# Designing an antibody against a helical face of chorismate mutase

The binder covers a helical surface of Actinoplanes chorismate mutase, where arginines and glutamates lie among leucines and valines. It is an antibody Fv with two chains, VH and VL. Structures and changes in binding are all computed predictions, with nothing measured at the bench.

Target sequence, possibly a single domain: MSAETTTKMDQNTGAAEPLAAEEIRAIRERIDEIDQQIIDLWQERARLSQTVGKTRMASGGTRLVLSREREIVERFREALGPDGAQVALMILRAGRGPL

Starting design: VH: QVQLQESGPGLVKPSETLSLTCTVSGGSISSINVELTWIRQSPGKGLEWIGHIYNGETIYYNPSLKSRLTISIDTSKTQFSLKLSSVTAADTAIYYCVRTDFDSVDTIWGQGTMVTVSS VL: DIQMTQSPSSLSASVGDRVTITCQASQDVLIWVNWYQQKPGKAPKLLIYDADTLETGVPSRFSGSGSGTDFTFTISSLQPEDIATYFCQHVILVPLAFGGGTKVEIK

Predicted complex (target, then binder):
Amino acid sequence: MSAETTTKMDQNTGAAEPLAAEEIRAIRERIDEIDQQIIDLWQERARLSQTVGKTRMASGGTRLVLSREREIVERFREALGPDGAQVALMILRAGRGPL
Amino acid sequence: QVQLQESGPGLVKPSETLSLTCTVSGGSISSINVELTWIRQSPGKGLEWIGHIYNGETIYYNPSLKSRLTISIDTSKTQFSLKLSSVTAADTAIYYCVRTDFDSVDTIWGQGTMVTVSS
Amino acid sequence: DIQMTQSPSSLSASVGDRVTITCQASQDVLIWVNWYQQKPGKAPKLLIYDADTLETGVPSRFSGSGSGTDFTFTISSLQPEDIATYFCQHVILVPLAFGGGTKVEIK
């Protein structure tokens, strides 16, 4: 069973190019790699964020968490649009440990 | 002790510019982690966030008002201001200024000033 | 934009009653909800921040709870001086938004 390949047709022959299917496979492999990197970074960020949260609670003095989280949400919205704000809220929720 | 006081004309004609100033005493207005906010309250829309200045630098506006709205700060007078252009009767409200200090977890409201938009 | 839907719009209760007011956010606001009390002719006063933390000087009969989208404000034993309108507010994303308010009266 051959893989689906319709990215571009050769105008002289009408045959699907084998390279188009290989290019699609390579792109999918790169996307899978990127997805894994996002997962790993998400988990690392969550661990670091929980460490910062525990440190702020132990210090007892500063209420900077809201201003920091609002700044993060705005940064993601600026970079990624309205959906970026939602991504930021999800990342911030993942970073919450016990308070 | 921090205190805030709104000042400005109580009556503004339609299509003109509403201009208010908040004078802050007993506290900084440009320090790190200080937020200066304008809020209004009307019978039809309740409490509505207008916009704020964070760290004396970064200004955010309510998108519904942004095209008509300017918020500014004067650190030498310890004041921050609101200008809302092209007003209509829908802009009639009590206007409050608010200072939040995220370090001391302190939120102080002014008394509010009534602004009526009428011929 | 994130809307805050507050319920009920008004209520009437006796002195000593437990009063419960709710707010629902249209999207996740984590814990970043404030609760305010406004007495007639006065500016709002912050009672609770971070969903459940009492502002300095606020009587312990006031409490808050919740996270995410569902938030609750409670007066454990209503007092005559608690006649006011109460508001929730989320503060995580521009534009910040208030609930519609709950007018609390003594019957």

Numbering runs sequentially along each chain and follows no antibody scheme. Binder residues are marked VH or VL, and unmarked residues belong to the target. Each round makes substitutions in the incumbent, the best design so far, and is judged against it.

## Round 1

Q: What does VL I31P + VL Y49Q + VL L96E do to the starting design?

A: Predicted affinity is higher, and this becomes the incumbent. In CDR-L3, VL E96 forms a salt bridge with R70, which the leucine only grazed. Framework residue VL Q49 keeps the packing on R63 and adds a hydrogen bond, while VL P31 settles against R96. Charge pairing plausibly helps, though no substitution is tested alone.

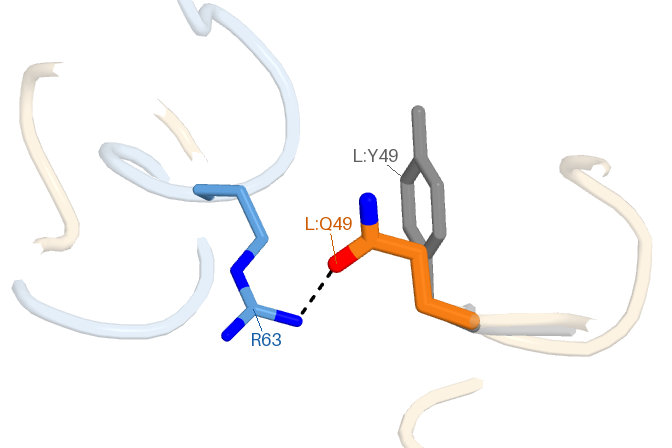
VL Y49Q beside R63, with the old side chain gray, the new one orange and the target blue. These views use one predicted model apiece and draw its polar contacts as dashes; a bond that most other predictions lack is treated as absent in the text.

## Round 2

Q: How does VH E35D + VL N34F fare?

A: Predicted affinity is about the same, so the incumbent stays. The shorter VH D35 still pairs with R70, and VL F34 rests on L66 where the asparagine only skimmed R63. Hydrogen bonds lost from VH H52 and VH Y54 may offset the added packing.

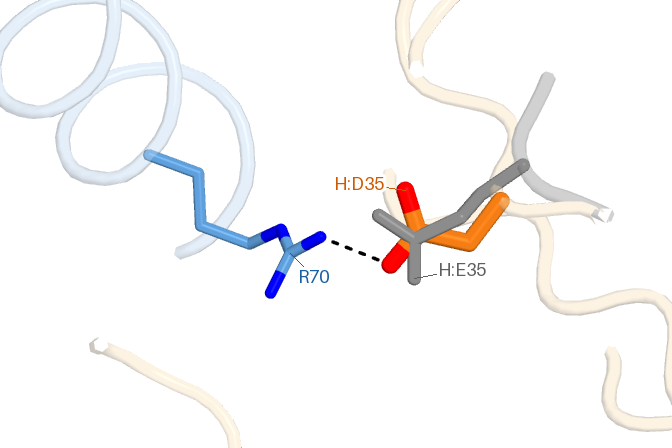
VH E35D near R70, with the old binder laid onto the new pose.

## Round 3

Q: What follows from VL P31I + VL L93E?

A: Predicted affinity is much lower, and neither is kept. VL P31 had packed against R96, and VL L93 lay at the edge of V73 and L89. The variant cannot be placed reliably. Since the starting design accommodates VL I31, suspicion falls on putting a charge beside hydrophobic residues.

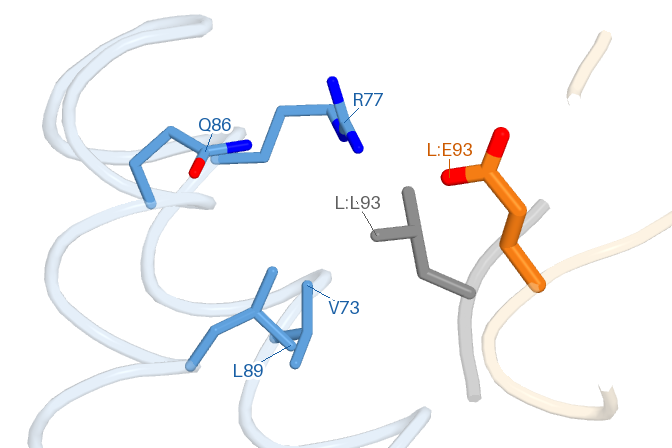
VL L93E with V73, R77, Q86 and L89.

## Round 4

Q: What is the effect of VL V91E + VL V94N?

A: The pair gives higher predicted affinity and is carried forward. VL E91 preserves the valine's packing on L66 and adds a salt bridge to R63. Glutamate can do both because its charge sits beyond a short hydrocarbon stem. VL position 94 merely trades a faint contact with E74 for one with R77, so VL E91 is the likelier contributor.

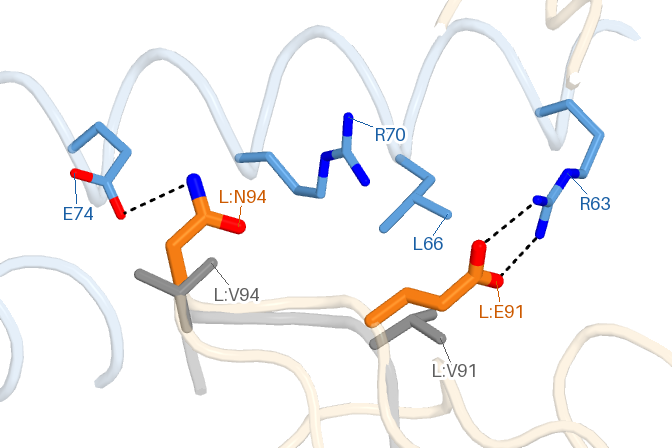
VL V91E + VL V94N with R63, L66, R70 and E74.

## Round 5

Q: How does VL D28Y + VL I92V compare?

A: Predicted affinity drops sharply, and the incumbent stands. VL Y28 lies against M90 and R93 but gives up the aspartate's salt bridge to R93. VL I92 had reached E69, R70, V73 and L89, whereas valine, a carbon smaller, keeps only L89. Either loss could be responsible.

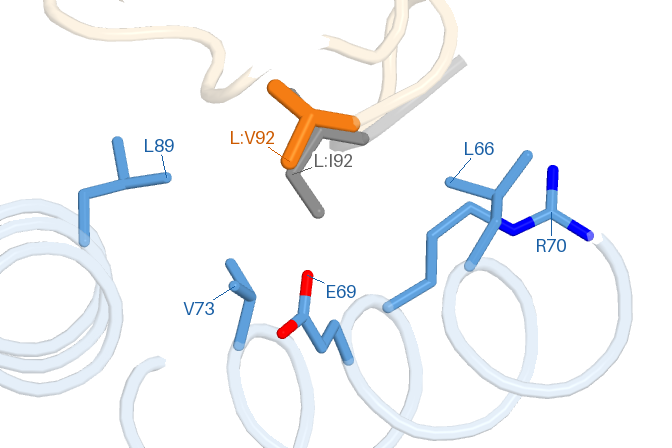
VL I92V among L66, E69, R70, V73 and L89.

## Round 6

Q: What happens with VL I92V + VL L93I + VL E96K?

A: This set is rejected with far lower predicted affinity. VL K96 puts a positive charge beside R70 in place of a salt bridge, probably causing repulsion. VL V92 again retains only L89. VL I93 adds V73 to the leucine's contact with A85, apparently too little to compensate.

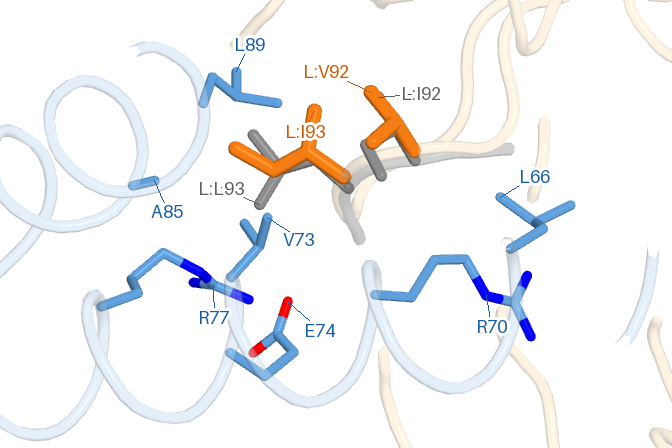
VL I92V + VL L93I with R70, V73, A85 and L89.

## Round 7

Q: Where does VH Y60N + VL D28G + VL E91Q lead?

A: To much lower predicted affinity, leaving the incumbent in place. VH N60 loses the tyrosine's packing on E74, and VL G28 has no side chain to pair with R93. VL Q91 holds L66 but forfeits the salt bridge to R63. The cost may be shared among these losses.

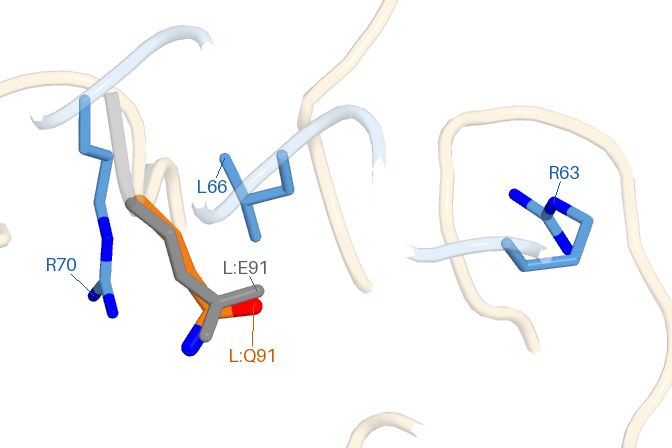
VL E91Q with R63, L66 and R70.

## Round 8

Q: What comes of VH N33Y + VH Y60D + VL D50Y?

A: Predicted affinity falls steeply, and nothing is retained. VH Y33 packs on L64 as the asparagine did, but VH D60 loses contact with the like-charged E74. VL Y50 keeps T62 and gains M57 while surrendering the salt bridge to R63. The losses at E74 and R63 are both plausible causes.

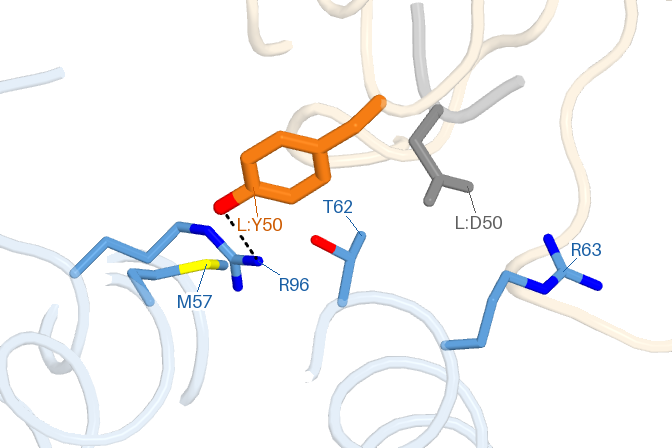
VL D50Y with M57, T62, R63 and R96.

## Round 9

Q: How does the design respond to VH D103E + VL Q49Y + VL N94V?

A: Predicted affinity is essentially unchanged, and the incumbent remains. The longer VH E103 packs more fully on L64, and VL Y49 rests on R63 as the glutamine did. At VL position 94, a faint contact with R77 becomes a backbone hydrogen bond. These positions seem tolerant, although opposing effects could cancel.

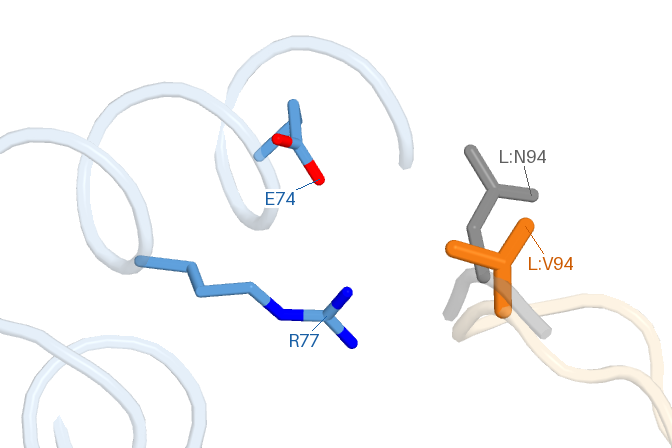
VL N94V near E74 and R77.

## Round 10

Q: What does VL P31D + VL I92V + VL N94V produce?

A: Much lower predicted affinity, so the set is dropped. VL P31 and VL N94 had only brushed R96 and R77, while VL I92 packed broadly. With no dependable pose, new contacts cannot explain the result. VL I92V is a suspect because it also features in rounds 5 and 6.

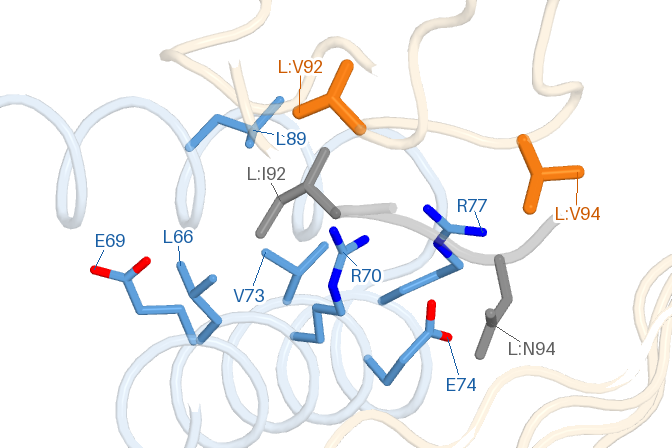
VL I92V + VL N94V with E69, R70, V73, R77 and L89.

## Round 11

Q: What is the outcome of VL Q27H + VL D28I + VL W32Q?

A: Predicted affinity is far lower, and the incumbent holds. The new pose is uncertain, but the old one shows what is removed from CDR-L1. VL W32 covered T62, V65, L66 and E69 and hydrogen-bonded to E69, while VL D28 paired with R93. These probably matter more than the marginal contacts of VL Q27.

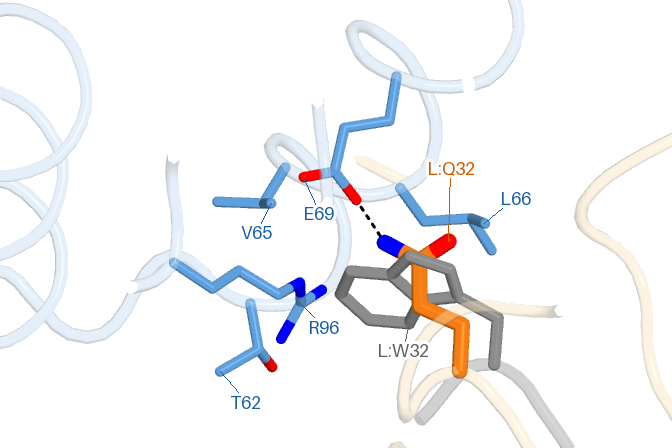
VL W32Q with T62, V65, L66, E69 and R96.

## Round 12

Q: How does VH Y54F + VH T100E + VL P31E fare?

A: Predicted affinity rises, making this the new incumbent. VH E100 in CDR-H3 forms a salt bridge with R63, and VL E31 does so with R96, where threonine and proline had hardly made contact. VH F54 packs on S67, which the tyrosine only skimmed. Long acidic side chains reaching arginines are a likely explanation, though the phenylalanine may contribute.

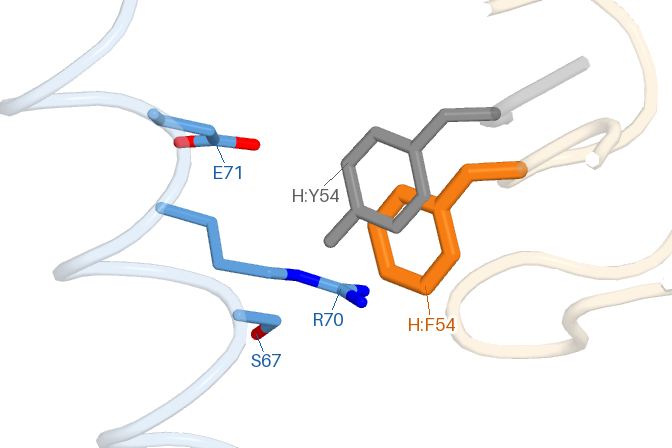
VH Y54F with S67, R70 and E71.

## Round 13

Q: What happens with VH D103R + VL E91Q + VL L93M?

A: Predicted affinity barely moves, and the incumbent is kept. VH position 103 stays at the fringe of L64 despite its reversed charge, and packing at VL position 93 shifts from R77 to V73. VL Q91 retains L66 and exchanges its salt bridge to R63 for a hydrogen bond. Unlike in round 7, VH E100 is present and may cushion that exchange.

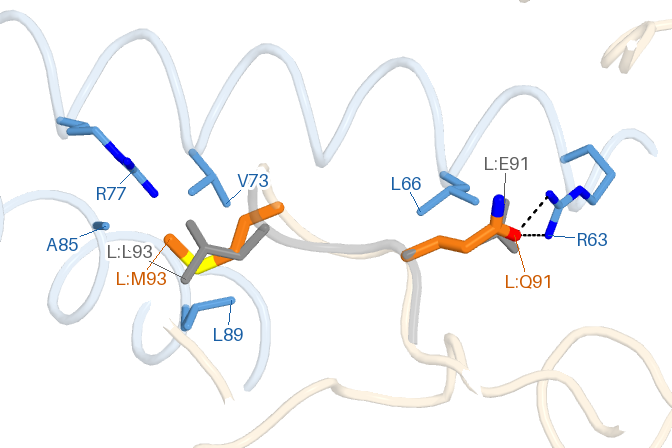
VL E91Q + VL L93M with R63, L66, V73 and R77.

## Round 14

Q: What is the effect of VH F102D + VL E96Q?

A: Predicted affinity is much lower, and both are discarded. VH F102 had laid its ring against R63 and S67, and VL E96 had paired with R70. No trustworthy pose emerges, so blaming the missing ring or the missing charge remains an inference.

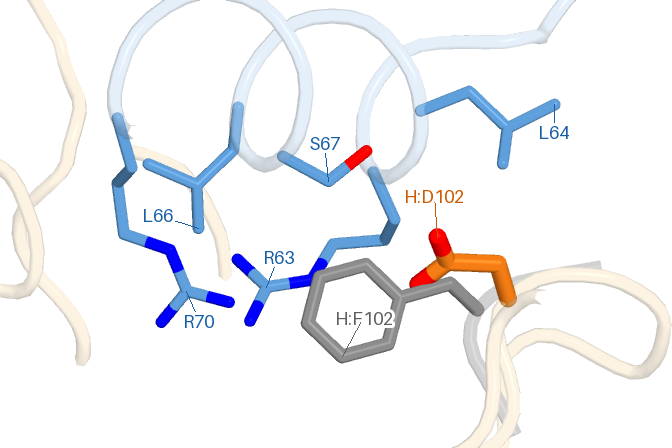
VH F102D near R63, L64, L66, S67 and R70, with the variant laid onto the earlier design's pose.

## Round 15

Q: How does VH F54T + VL L30Q + VL E31W compare?

A: It falls well below the incumbent in predicted affinity and is set aside. VL L30 had packed on L92, R93 and R96, but glutamine keeps only R96, albeit with a hydrogen bond. VL W31 replaces the salt bridge to R96 with packing, and VH T54 lets go of S67. Lost packing and lost charge pairing may both count.

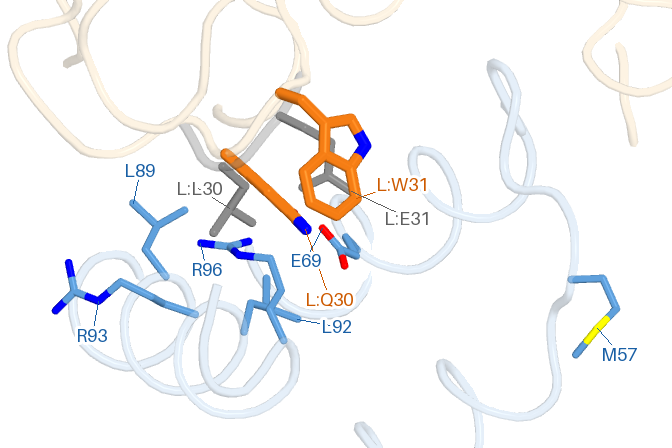
VL L30Q + VL E31W with L89, L92, R93 and R96.

## Round 16

Q: What follows from VH F102D + VL Q27R + VL I92G?

A: Predicted affinity is far lower, so the incumbent stays. Glycine removes the broadly packed VL I92 side chain, aspartate replaces the VH F102 ring, and arginine displaces a glutamine that hydrogen-bonded to Q86. The variant's placement is too uncertain to separate these effects.

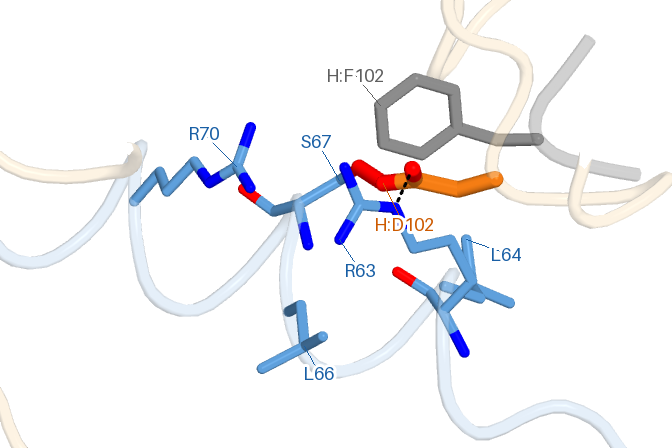
VH F102D with R63, L64, L66, S67 and R70.

## Round 17

Q: What comes of VH F54V + VL D50M + VL L93F?

A: Predicted affinity declines steeply, and none is adopted. VL M50 keeps T62 but cannot form the aspartate's salt bridge to R63, and VH V54 loses S67. VL F93 trades R77 for V73, A85 and L89, yet that hydrophobic packing does not appear to cover the losses.

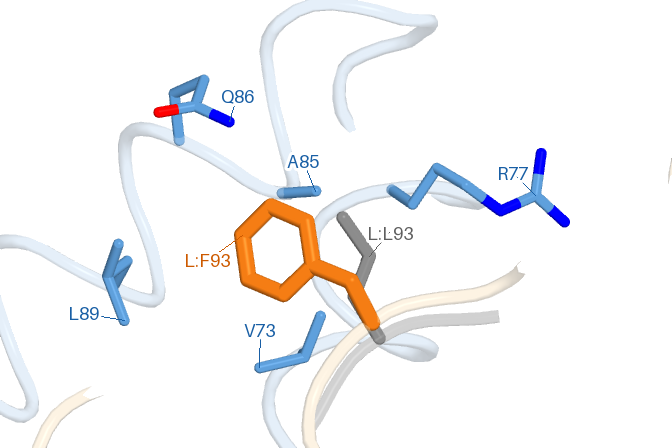
VL L93F with V73, R77, A85, Q86 and L89.

## What this target wants

The best design is the incumbent from round 12, whose predicted affinity is far higher than at the start and whose interface is modelled with confidence. It carries VH Y54F + VH T100E + VL I31E + VL Y49Q + VL V91E + VL V94N + VL L96E.

Final design: VH: QVQLQESGPGLVKPSETLSLTCTVSGGSISSINVELTWIRQSPGKGLEWIGHIFNGETIYYNPSLKSRLTISIDTSKTQFSLKLSSVTAADTAIYYCVREDFDSVDTIWGQGTMVTVSS VL: DIQMTQSPSSLSASVGDRVTITCQASQDVLEWVNWYQQKPGKAPKLLIQDADTLETGVPSRFSGSGSGTDFTFTISSLQPEDIATYFCQHEILNPEAFGGGTKVEIK

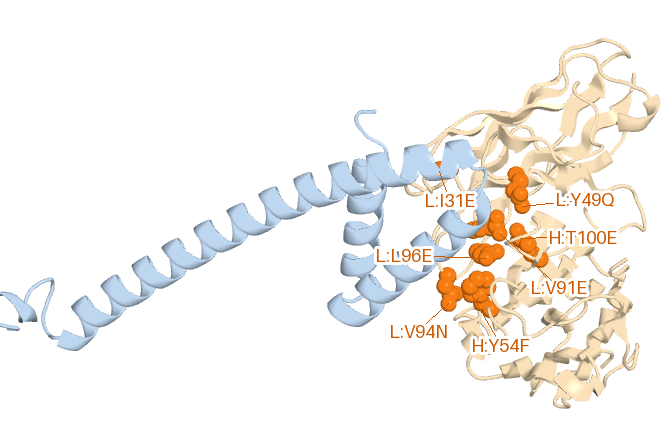
The whole final complex, with the target pale blue, the binder pale orange and side chains that differ from the start as orange spheres.

The predictions favor acidic side chains facing the target's arginines. VH E100, VL D50 and VL E91 surround R63, while VH E35 and VL E96 meet R70. VL D28 pairs with R93, and VL E31 with R96. Every improvement adds such pairing, though substitutions always come in groups, so individual roles are inferred.

They also favor bulky hydrophobic side chains between those charges: VL I92 against V73 and L89, VL W32 over V65 and L66, and VL L30 against L92. Aromatic rings suit VH positions 54 and 102 near S67, and VH position 60 near E74. There appears to be more freedom at VH position 103 and VL positions 49 and 94.

The predictions argue against shrinking VL I92, swapping the large packing residues for smaller or polar ones, removing the acids at VL positions 28, 50 and 96, or placing a positive charge beside R70. Extra negative charge is not enough in itself, since variants with acids at VH positions 60 or 102, or VL position 93, all have much lower predicted affinity. An acid is favored where it reaches an arginine and the surrounding packing stays intact.